# Designing a nanobody against LptC

## The starting design

The target was LptC from Bacteroidota, a periplasmic component of the lipopolysaccharide export machinery.

Target sequence: MISRTIKLHKILAAMLLGCFFVLSCENDMAEVQNLSQKSIGAEEGKDIESYLSQEGKVKAKLTAPLMLRYQRDSPRVEFPKTLRVDFYNDSTKVESKLFAKYGRYMENENKVFLRDSVIVFNMTGDTLLSNELYWDQLKAKFYTDKNVIIRKPDQKVYGTGLEADQDFKNITIRKVHDSYLDIPDSSFIGE

Starting nanobody: QVQLQESGGGLVQAGGSLRLSCAASGGTSSLSYMAWFRQAPGKAREFAAGIHLNVGITDYEDSVKGRFTISRDNAKNTMYLQMNSLKPEDTAVYYCAAAKDFGSYWDTYPLDSAYWGKGTQVTVSS

Predicted starting complex, target first:
Amino acid sequence: MISRTIKLHKILAAMLLGCFFVLSCENDMAEVQNLSQKSIGAEEGKDIESYLSQEGKVKAKLTAPLMLRYQRDSPRVEFPKTLRVDFYNDSTKVESKLFAKYGRYMENENKVFLRDSVIVFNMTGDTLLSNELYWDQLKAKFYTDKNVIIRKPDQKVYGTGLEADQDFKNITIRKVHDSYLDIPDSSFIGE
Amino acid sequence: QVQLQESGGGLVQAGGSLRLSCAASGGTSSLSYMAWFRQAPGKAREFAAGIHLNVGITDYEDSVKGRFTISRDNAKNTMYLQMNSLKPEDTAVYYCAAAKDFGSYWDTYPLDSAYWGKGTQVTVSS
């Protein structure tokens, strides 16, 4: 199990090679371009689509209009113009989805940093909202030290600090706020 | 920069329907969230319905669930509120609101950092 998780993280880092196969999946203009070396050492990929597999099953699909890969000064991959991830269950059906305006993958940390309007939601309507989220690929978990909002059909929970499984079936919130007075800049709006 | 213009308000009898529109212009590509708020006479402005522009997820205040439907047309930068089975307690000024960031801030968003329309009156007679 653990060694395959590590392989999947390295496979994700090589996802550019797999992007050619799925140009027509996402939109009318989807075009996967060869990476080109840019000045200042950044490689660029446009309209990328990549798949993660574990034990012969697809576990995630990542799409983004722009990917930048930096090979110097702390190797990383950035998605500065949004990214979307579909997470699959064992039956290869989409179980949850993620959207963020910015993502960064640090290969030496095996973590994806996500910020600016981060939304993760499952197909039953459970939704996580935060301005910042980490995806730990080795542990298959999300976490943040920032404020979060968990929305379920019949409830809304405000918290600070979160750890959750990728399917959102197990969610731990470090500090739950019972009123808007416990959240520095908030008022309760909604259900 | 961002300007919001509401339309579609008016007088309607209880049980009737109205469709509100909110047209957005200026710097709209940075918007992540749009919503309808309403303010009844003598009461605070309150959330009615919202939509996350990048993913299409909607949210509704309990008293309007099942009667109101929020939607949008991305090609025209226009958000709609279809209001059915209207009740006298729905009488209010309806405001369109928009925001650039909706993570942990959308329901805690300071009013002076959101973009607001001027409002459109909805009056439901008994």

Residues are numbered sequentially along each chain, not by an antibody scheme. All structures and changes in binding described here were predicted, not measured.

The nanobody lay across the target's β-strands. From CDR1, Ser30 and Ser32 hydrogen-bonded to target Lys101. CDR2 covered a hydrophobic patch, with His52 on target Ile119 and Leu129, and Val55 on Phe99, Ile119 and Phe121. Binder Asp59 formed a salt bridge with target Arg151. From CDR3, Phe102 rested on target Ser117, Ile119 and Leu129, while Asp107 reached Lys156 and Tyr158.

Each candidate was made from, and compared with, the best design so far, called the working design.

## H52Y

H52Y in CDR2 was predicted to strengthen binding. Histidine had touched target Ile119 and Leu129; tyrosine kept only Leu129, the pose shifted, and binder Asp107 stopped packing against target Tyr158. A larger ring may suit this hydrophobic surface, though the contacts do not explain the gain. This became the working design.

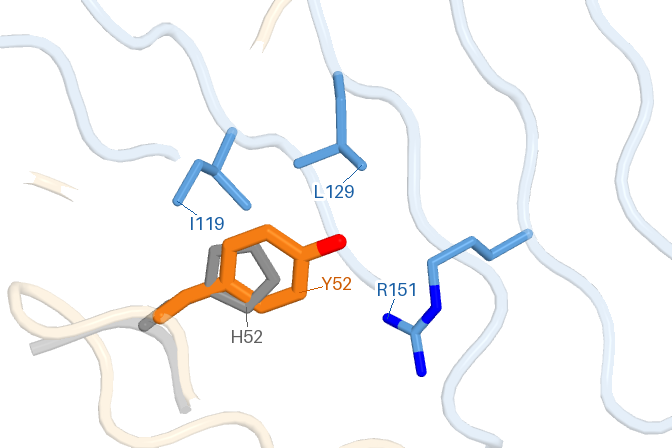
H52Y near target Ile119, Leu129 and Arg151, with the old side chain gray, the new one orange and target residues blue. Only one of the repeated predictions is pictured each time, with dashes for its possible hydrogen bonds; the description keeps to bonds found in a majority of the models.

## L31D and V55F

With L31D and V55F, the nanobody was far less likely to bind, by the model. No reliable pose emerged. Leu31 had only grazed target Lys101, whereas Val55 had sat against Phe99, Ile119 and Phe121. Phenylalanine may have crowded that patch, but the two effects could not be separated.

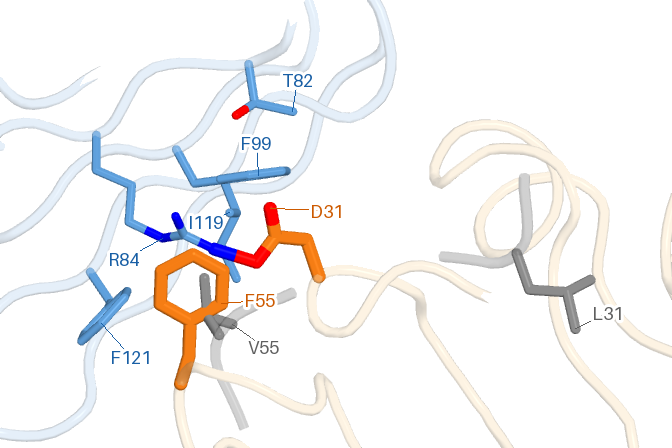
V55F and L31D with target Arg84, Phe99, Ile119 and Phe121.

## D59K and S104Y

Combining D59K with S104Y was predicted to weaken binding greatly. The model could not place this binder with confidence. Asp59 had paired with target Arg151 and Lys156, which would probably repel a lysine. Tyrosine also added bulk where Ser104 had just brushed target Ile149.

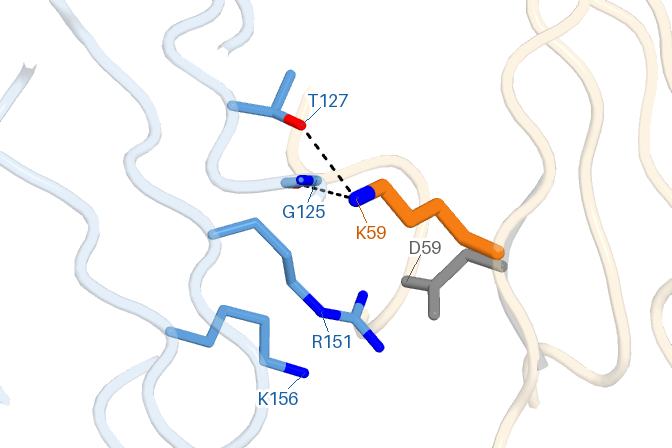
D59K beside target Arg151 and Lys156.

## L31N, G103S and S104T

The candidate carrying L31N, G103S and S104T was expected to be a much weaker binder. Its pose was uncertain, although the original residues had made only glancing contacts: Leu31 with target Lys101, Gly103 with Asn131 and Ile149, and Ser104 with Ile149. Perhaps CDR3 needed glycine's flexibility or small side chains here.

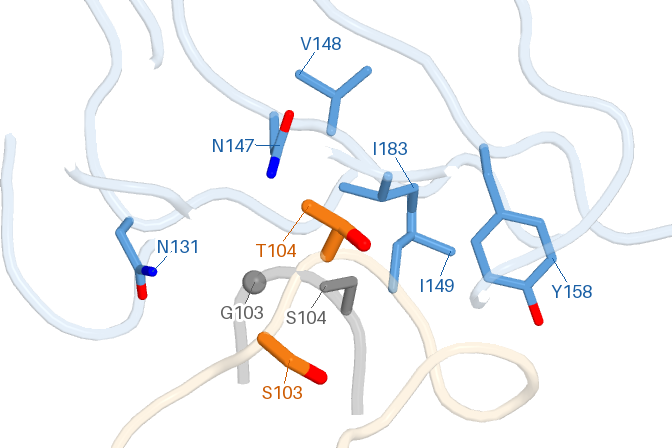
G103S and S104T overlaid on the earlier pose, near target Asn131, Asn147 and Ile149.

## D59E, D107Y and T108V

Together, D59E, D107Y and T108V were predicted to weaken binding. Glu59 kept the salt bridge to target Arg151 but not to Lys156. Tyr107 gave up aspartate's hydrogen bond to target Tyr158 and only skimmed Lys156, while position 108 made no lasting contact with either side chain. The lost polar interactions plausibly accounted for the decline.

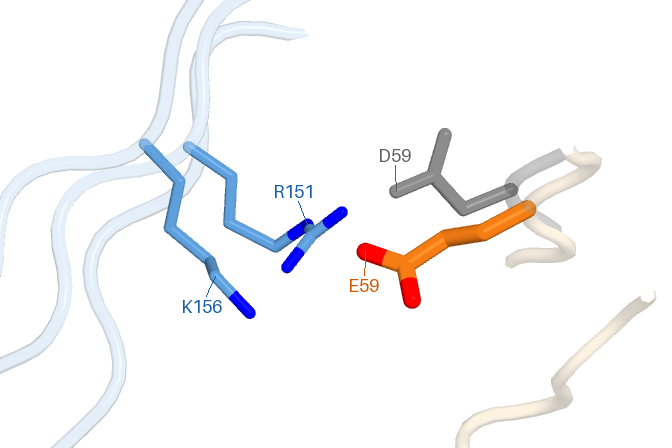
D59E beside target Arg151 and Lys156.

## V55L

On its own, V55L made binding far less likely in the model. Valine's packing against target Phe99, Ile119 and Phe121 gave way to an unresolved pose. Leucine is also hydrophobic, but longer and differently branched, so this site appeared to select for shape.

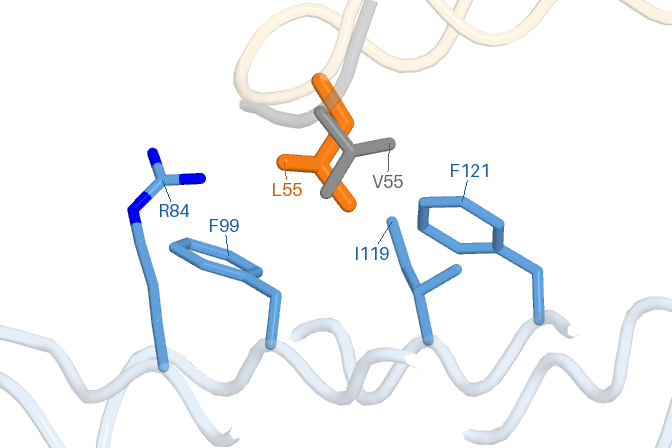
V55L among target Phe99, Ile119 and Phe121.

## Y52E

Y52E was expected to give a weaker binder. The pose moved, and glutamate touched target Ile119 in place of tyrosine's partner, Leu129. A charged group was probably a poor substitute for a ring on this nonpolar surface.

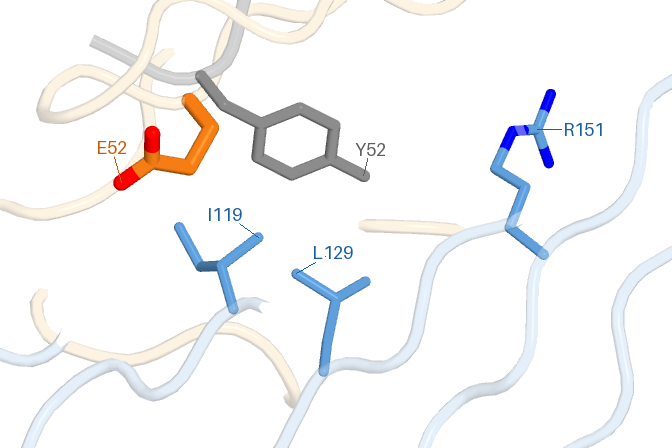
Y52E near target Ile119, Leu129 and Arg151.

## D59L and F102Y

D59L with F102Y was predicted to strengthen binding. Leu59 gave up the salt bridges but still packed on target Arg151, whose long side chain offers nonpolar surface. Tyr102 kept target Ser117 and Leu129, exchanged Ile119 for Val118, and added a backbone hydrogen bond to Asn131.

Elsewhere, binder Asp107 took up a salt bridge with Arg151, Thr108 hydrogen-bonded to Lys156, and framework Arg45 reached target Ile189. Neither mutation could be credited alone, and both entered the working design.

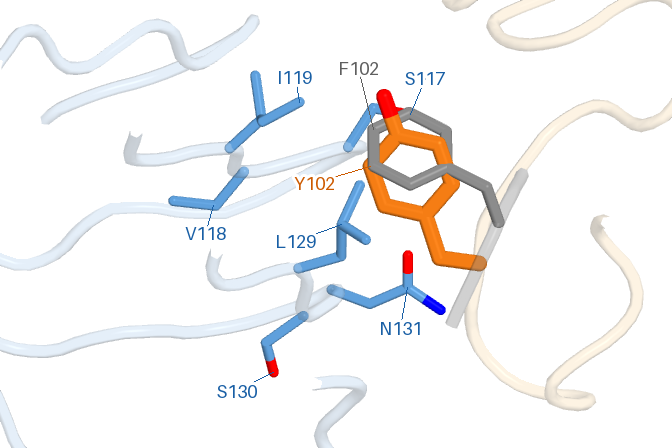
F102Y with target Ser117, Val118, Ile119, Leu129 and Asn131.

## Y52W

By the model, Y52W left the nanobody much less likely to bind. Tyr52 had by now been touching both target Ile119 and Leu129, but tryptophan yielded no dependable pose. Its double ring was probably too large for the space.

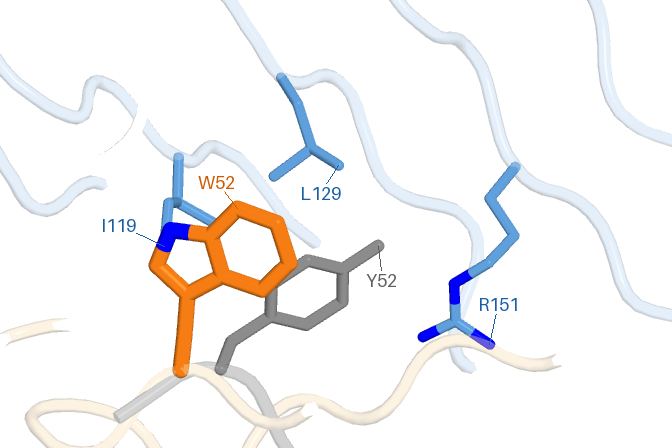
Y52W near target Ile119, Leu129 and Arg151.

## D101I and Y105D

The CDR3 pair D101I and Y105D was predicted to weaken binding sharply. Ile101 touched target Ser117 but lost aspartate's hydrogen bond to Asn131. Tyr105 had packed against target Tyr158 and Ile183, whereas aspartate found no steady partner. The pose shifted, and binder Arg45, Tyr109 and Pro110 lost contacts with the target's Phe188–Ile189 segment, suggesting that the replaced residues had helped position the loop.

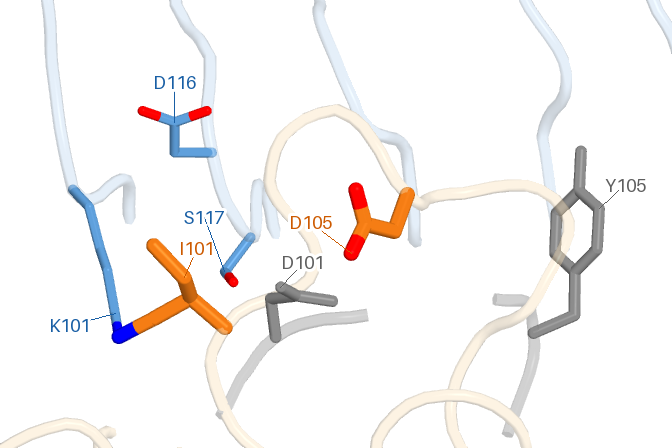
Y105D and D101I, with the old binder overlaid on the new pose and target Lys101, Asp116 and Ser117 drawn.

## S30G

A weaker binder was expected from S30G. The backbone hydrogen bond to target Lys101 survived, as it needs no side chain. Farther away, binder Arg45 lost target Ile189 and Asp112 lost Ser187. Glycine may have loosened CDR1, but the local contacts did not explain these distant losses.

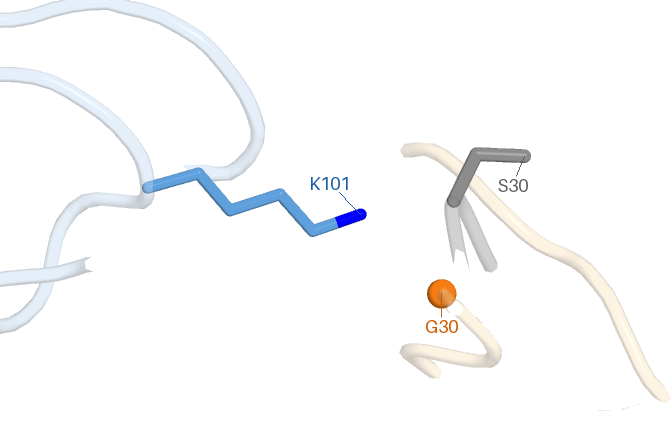
S30G beside target Lys101.

## L59F and Y102F

Introducing L59F and Y102F was predicted to weaken binding severely. No trustworthy pose remained to replace the one with Leu59 on target Arg151 and Tyr102 on Ser117, Val118 and Leu129. Earlier working designs had accommodated Phe102, so the bulky ring at position 59 was the likelier cause.

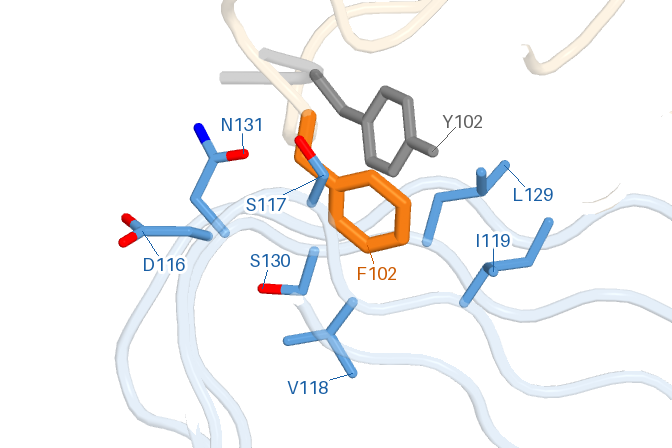
Y102F overlaid on the earlier pose, near target Ser117, Val118, Leu129 and Asn131.

## S32D, V55L and Y102D

With S32D, V55L and Y102D, binding became far less likely by the model, which settled on no clear pose. Ser32 had hydrogen-bonded to target Lys101 and Ser117, and Asp102 put a charge where a ring had covered Leu129. Since V55L alone had been highly disruptive in an earlier design, the two aspartates could not be judged.

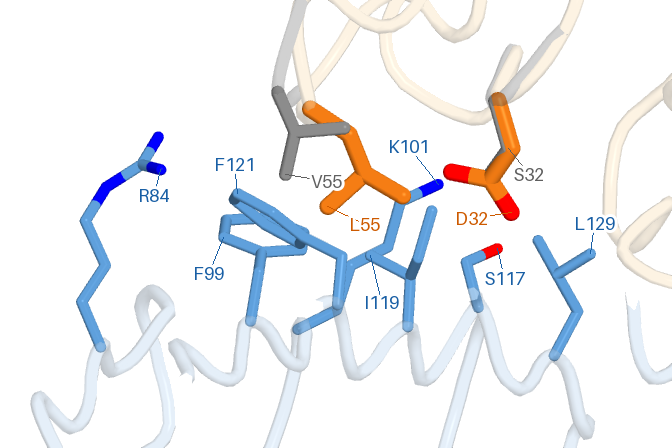
V55L and S32D overlaid on the earlier pose, with target Phe99, Lys101, Ser117 and Phe121.

## Y105P

Y105P was expected to produce a far weaker binder. The complex could not be modelled confidently. Proline removed the ring that had lain against target Tyr158 and Ile183, and may also have distorted the CDR3 backbone.

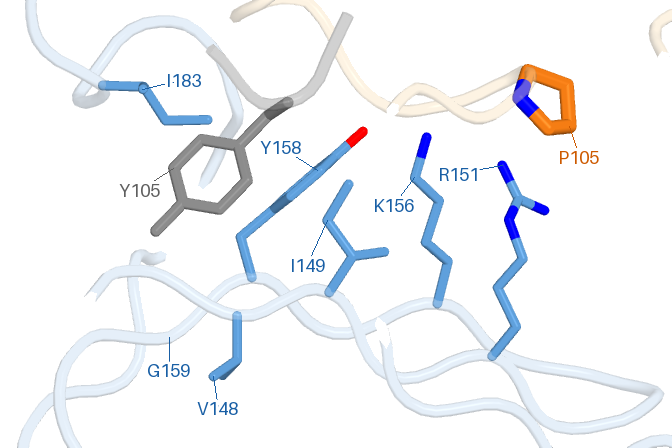
Y105P overlaid on the earlier pose, near target Ile149, Tyr158 and Ile183.

## Y52H and L59D

Restoring two starting residues through Y52H and L59D was predicted to weaken binding. His52 still touched target Ile119 and Leu129, and Asp59 regained its salt bridge to Arg151. In the shifted pose, binder Gly103 gained a backbone hydrogen bond to target Asn131 and Trp106 met Tyr180. However, Arg45 lost target Ile189, Thr108 lost Lys156, and Tyr109 lost Tyr158. A recovered salt bridge apparently did not offset these wider changes.

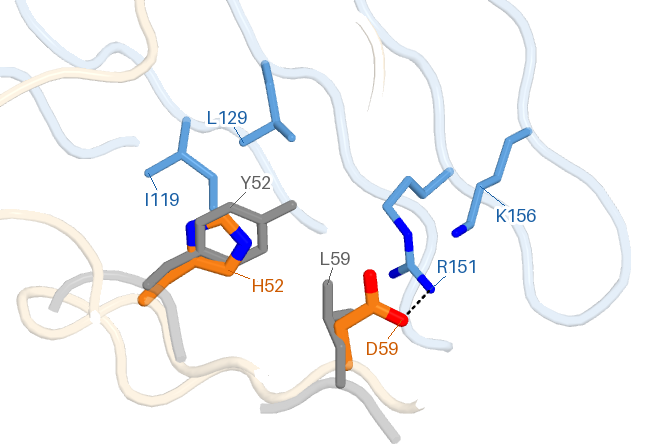
Y52H and L59D with target Ile119, Leu129, Arg151 and Lys156.

## L31E, Y102F and W106F

The combination of L31E, Y102F and W106F was expected to be a stronger binder. Phe102 kept target Ser117, Leu129 and the backbone hydrogen bond to Asn131, while trading Val118 for Ile119 and Ser130. Glu31 made no steady contact, nor did position 106 before or after.

Binder Tyr105 gained a hydrogen bond to target Thr160, and Asp112 one to the backbone of Ser187, although Tyr52 lost Ile119. The benefit could not be assigned to one mutation, and all three were kept.

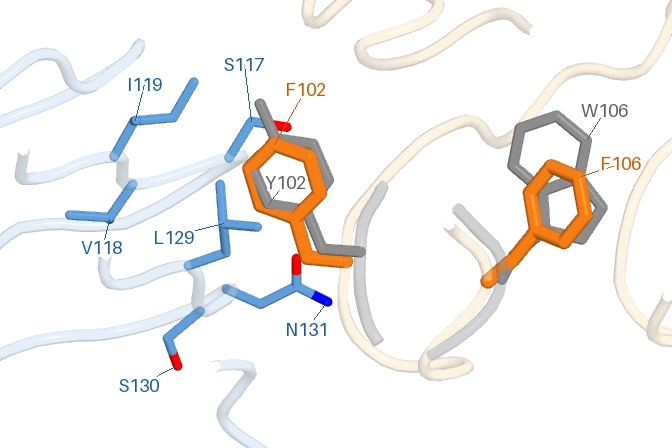
Y102F and W106F with target Ser117, Ile119, Leu129, Ser130 and Asn131.

## The final design

That candidate was the best overall. It differed from the start by L31E, H52Y, D59L and W106F, and was predicted to bind much more strongly, with a confidently modelled interface.

Final nanobody: QVQLQESGGGLVQAGGSLRLSCAASGGTSSESYMAWFRQAPGKAREFAAGIYLNVGITLYEDSVKGRFTISRDNAKNTMYLQMNSLKPEDTAVYYCAAAKDFGSYFDTYPLDSAYWGKGTQVTVSS

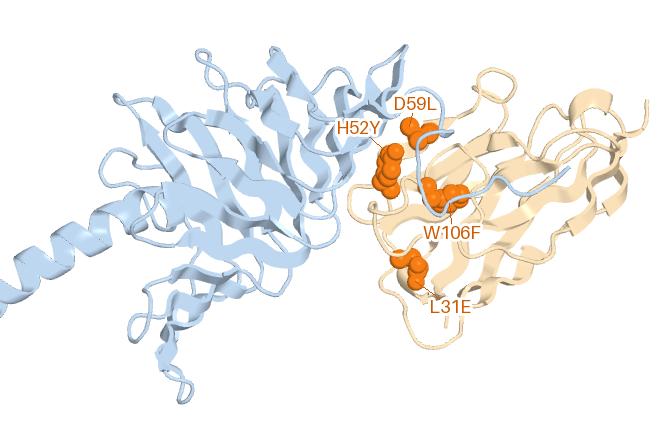
The final complex, with the target pale blue, the binder pale orange and side chains that differ from the start as orange spheres.

## What this target wants from a binder

The predictions favored closely fitted side chains on the target's hydrophobic strands: compact Val55 against Phe99, Ile119 and Phe121, tyrosine at 52 against Leu129, and an aromatic ring at 102. Beside target Arg151, the best designs used Leu59 for packing and Asp107 for the salt bridge.

Binder Tyr105 appeared to anchor CDR3, packing against target Tyr158 and Ile183 and hydrogen-bonding to Asn147, Thr160 and His177. Polar support came from binder Ser30 and Ser32 at target Lys101, and Asp101 at Asn131. Binder residues 109–112, with framework Gln39, Arg45 and Trp116, held the target's Ser186–Gly190 loop.

The predictions argued against leucine at 55, tryptophan or glutamate at 52, glycine at 30 and proline at 105. With less certainty, because they came in combinations, they also disfavored lysine or phenylalanine at 59, aspartate at 105 and larger residues at 103 and 104.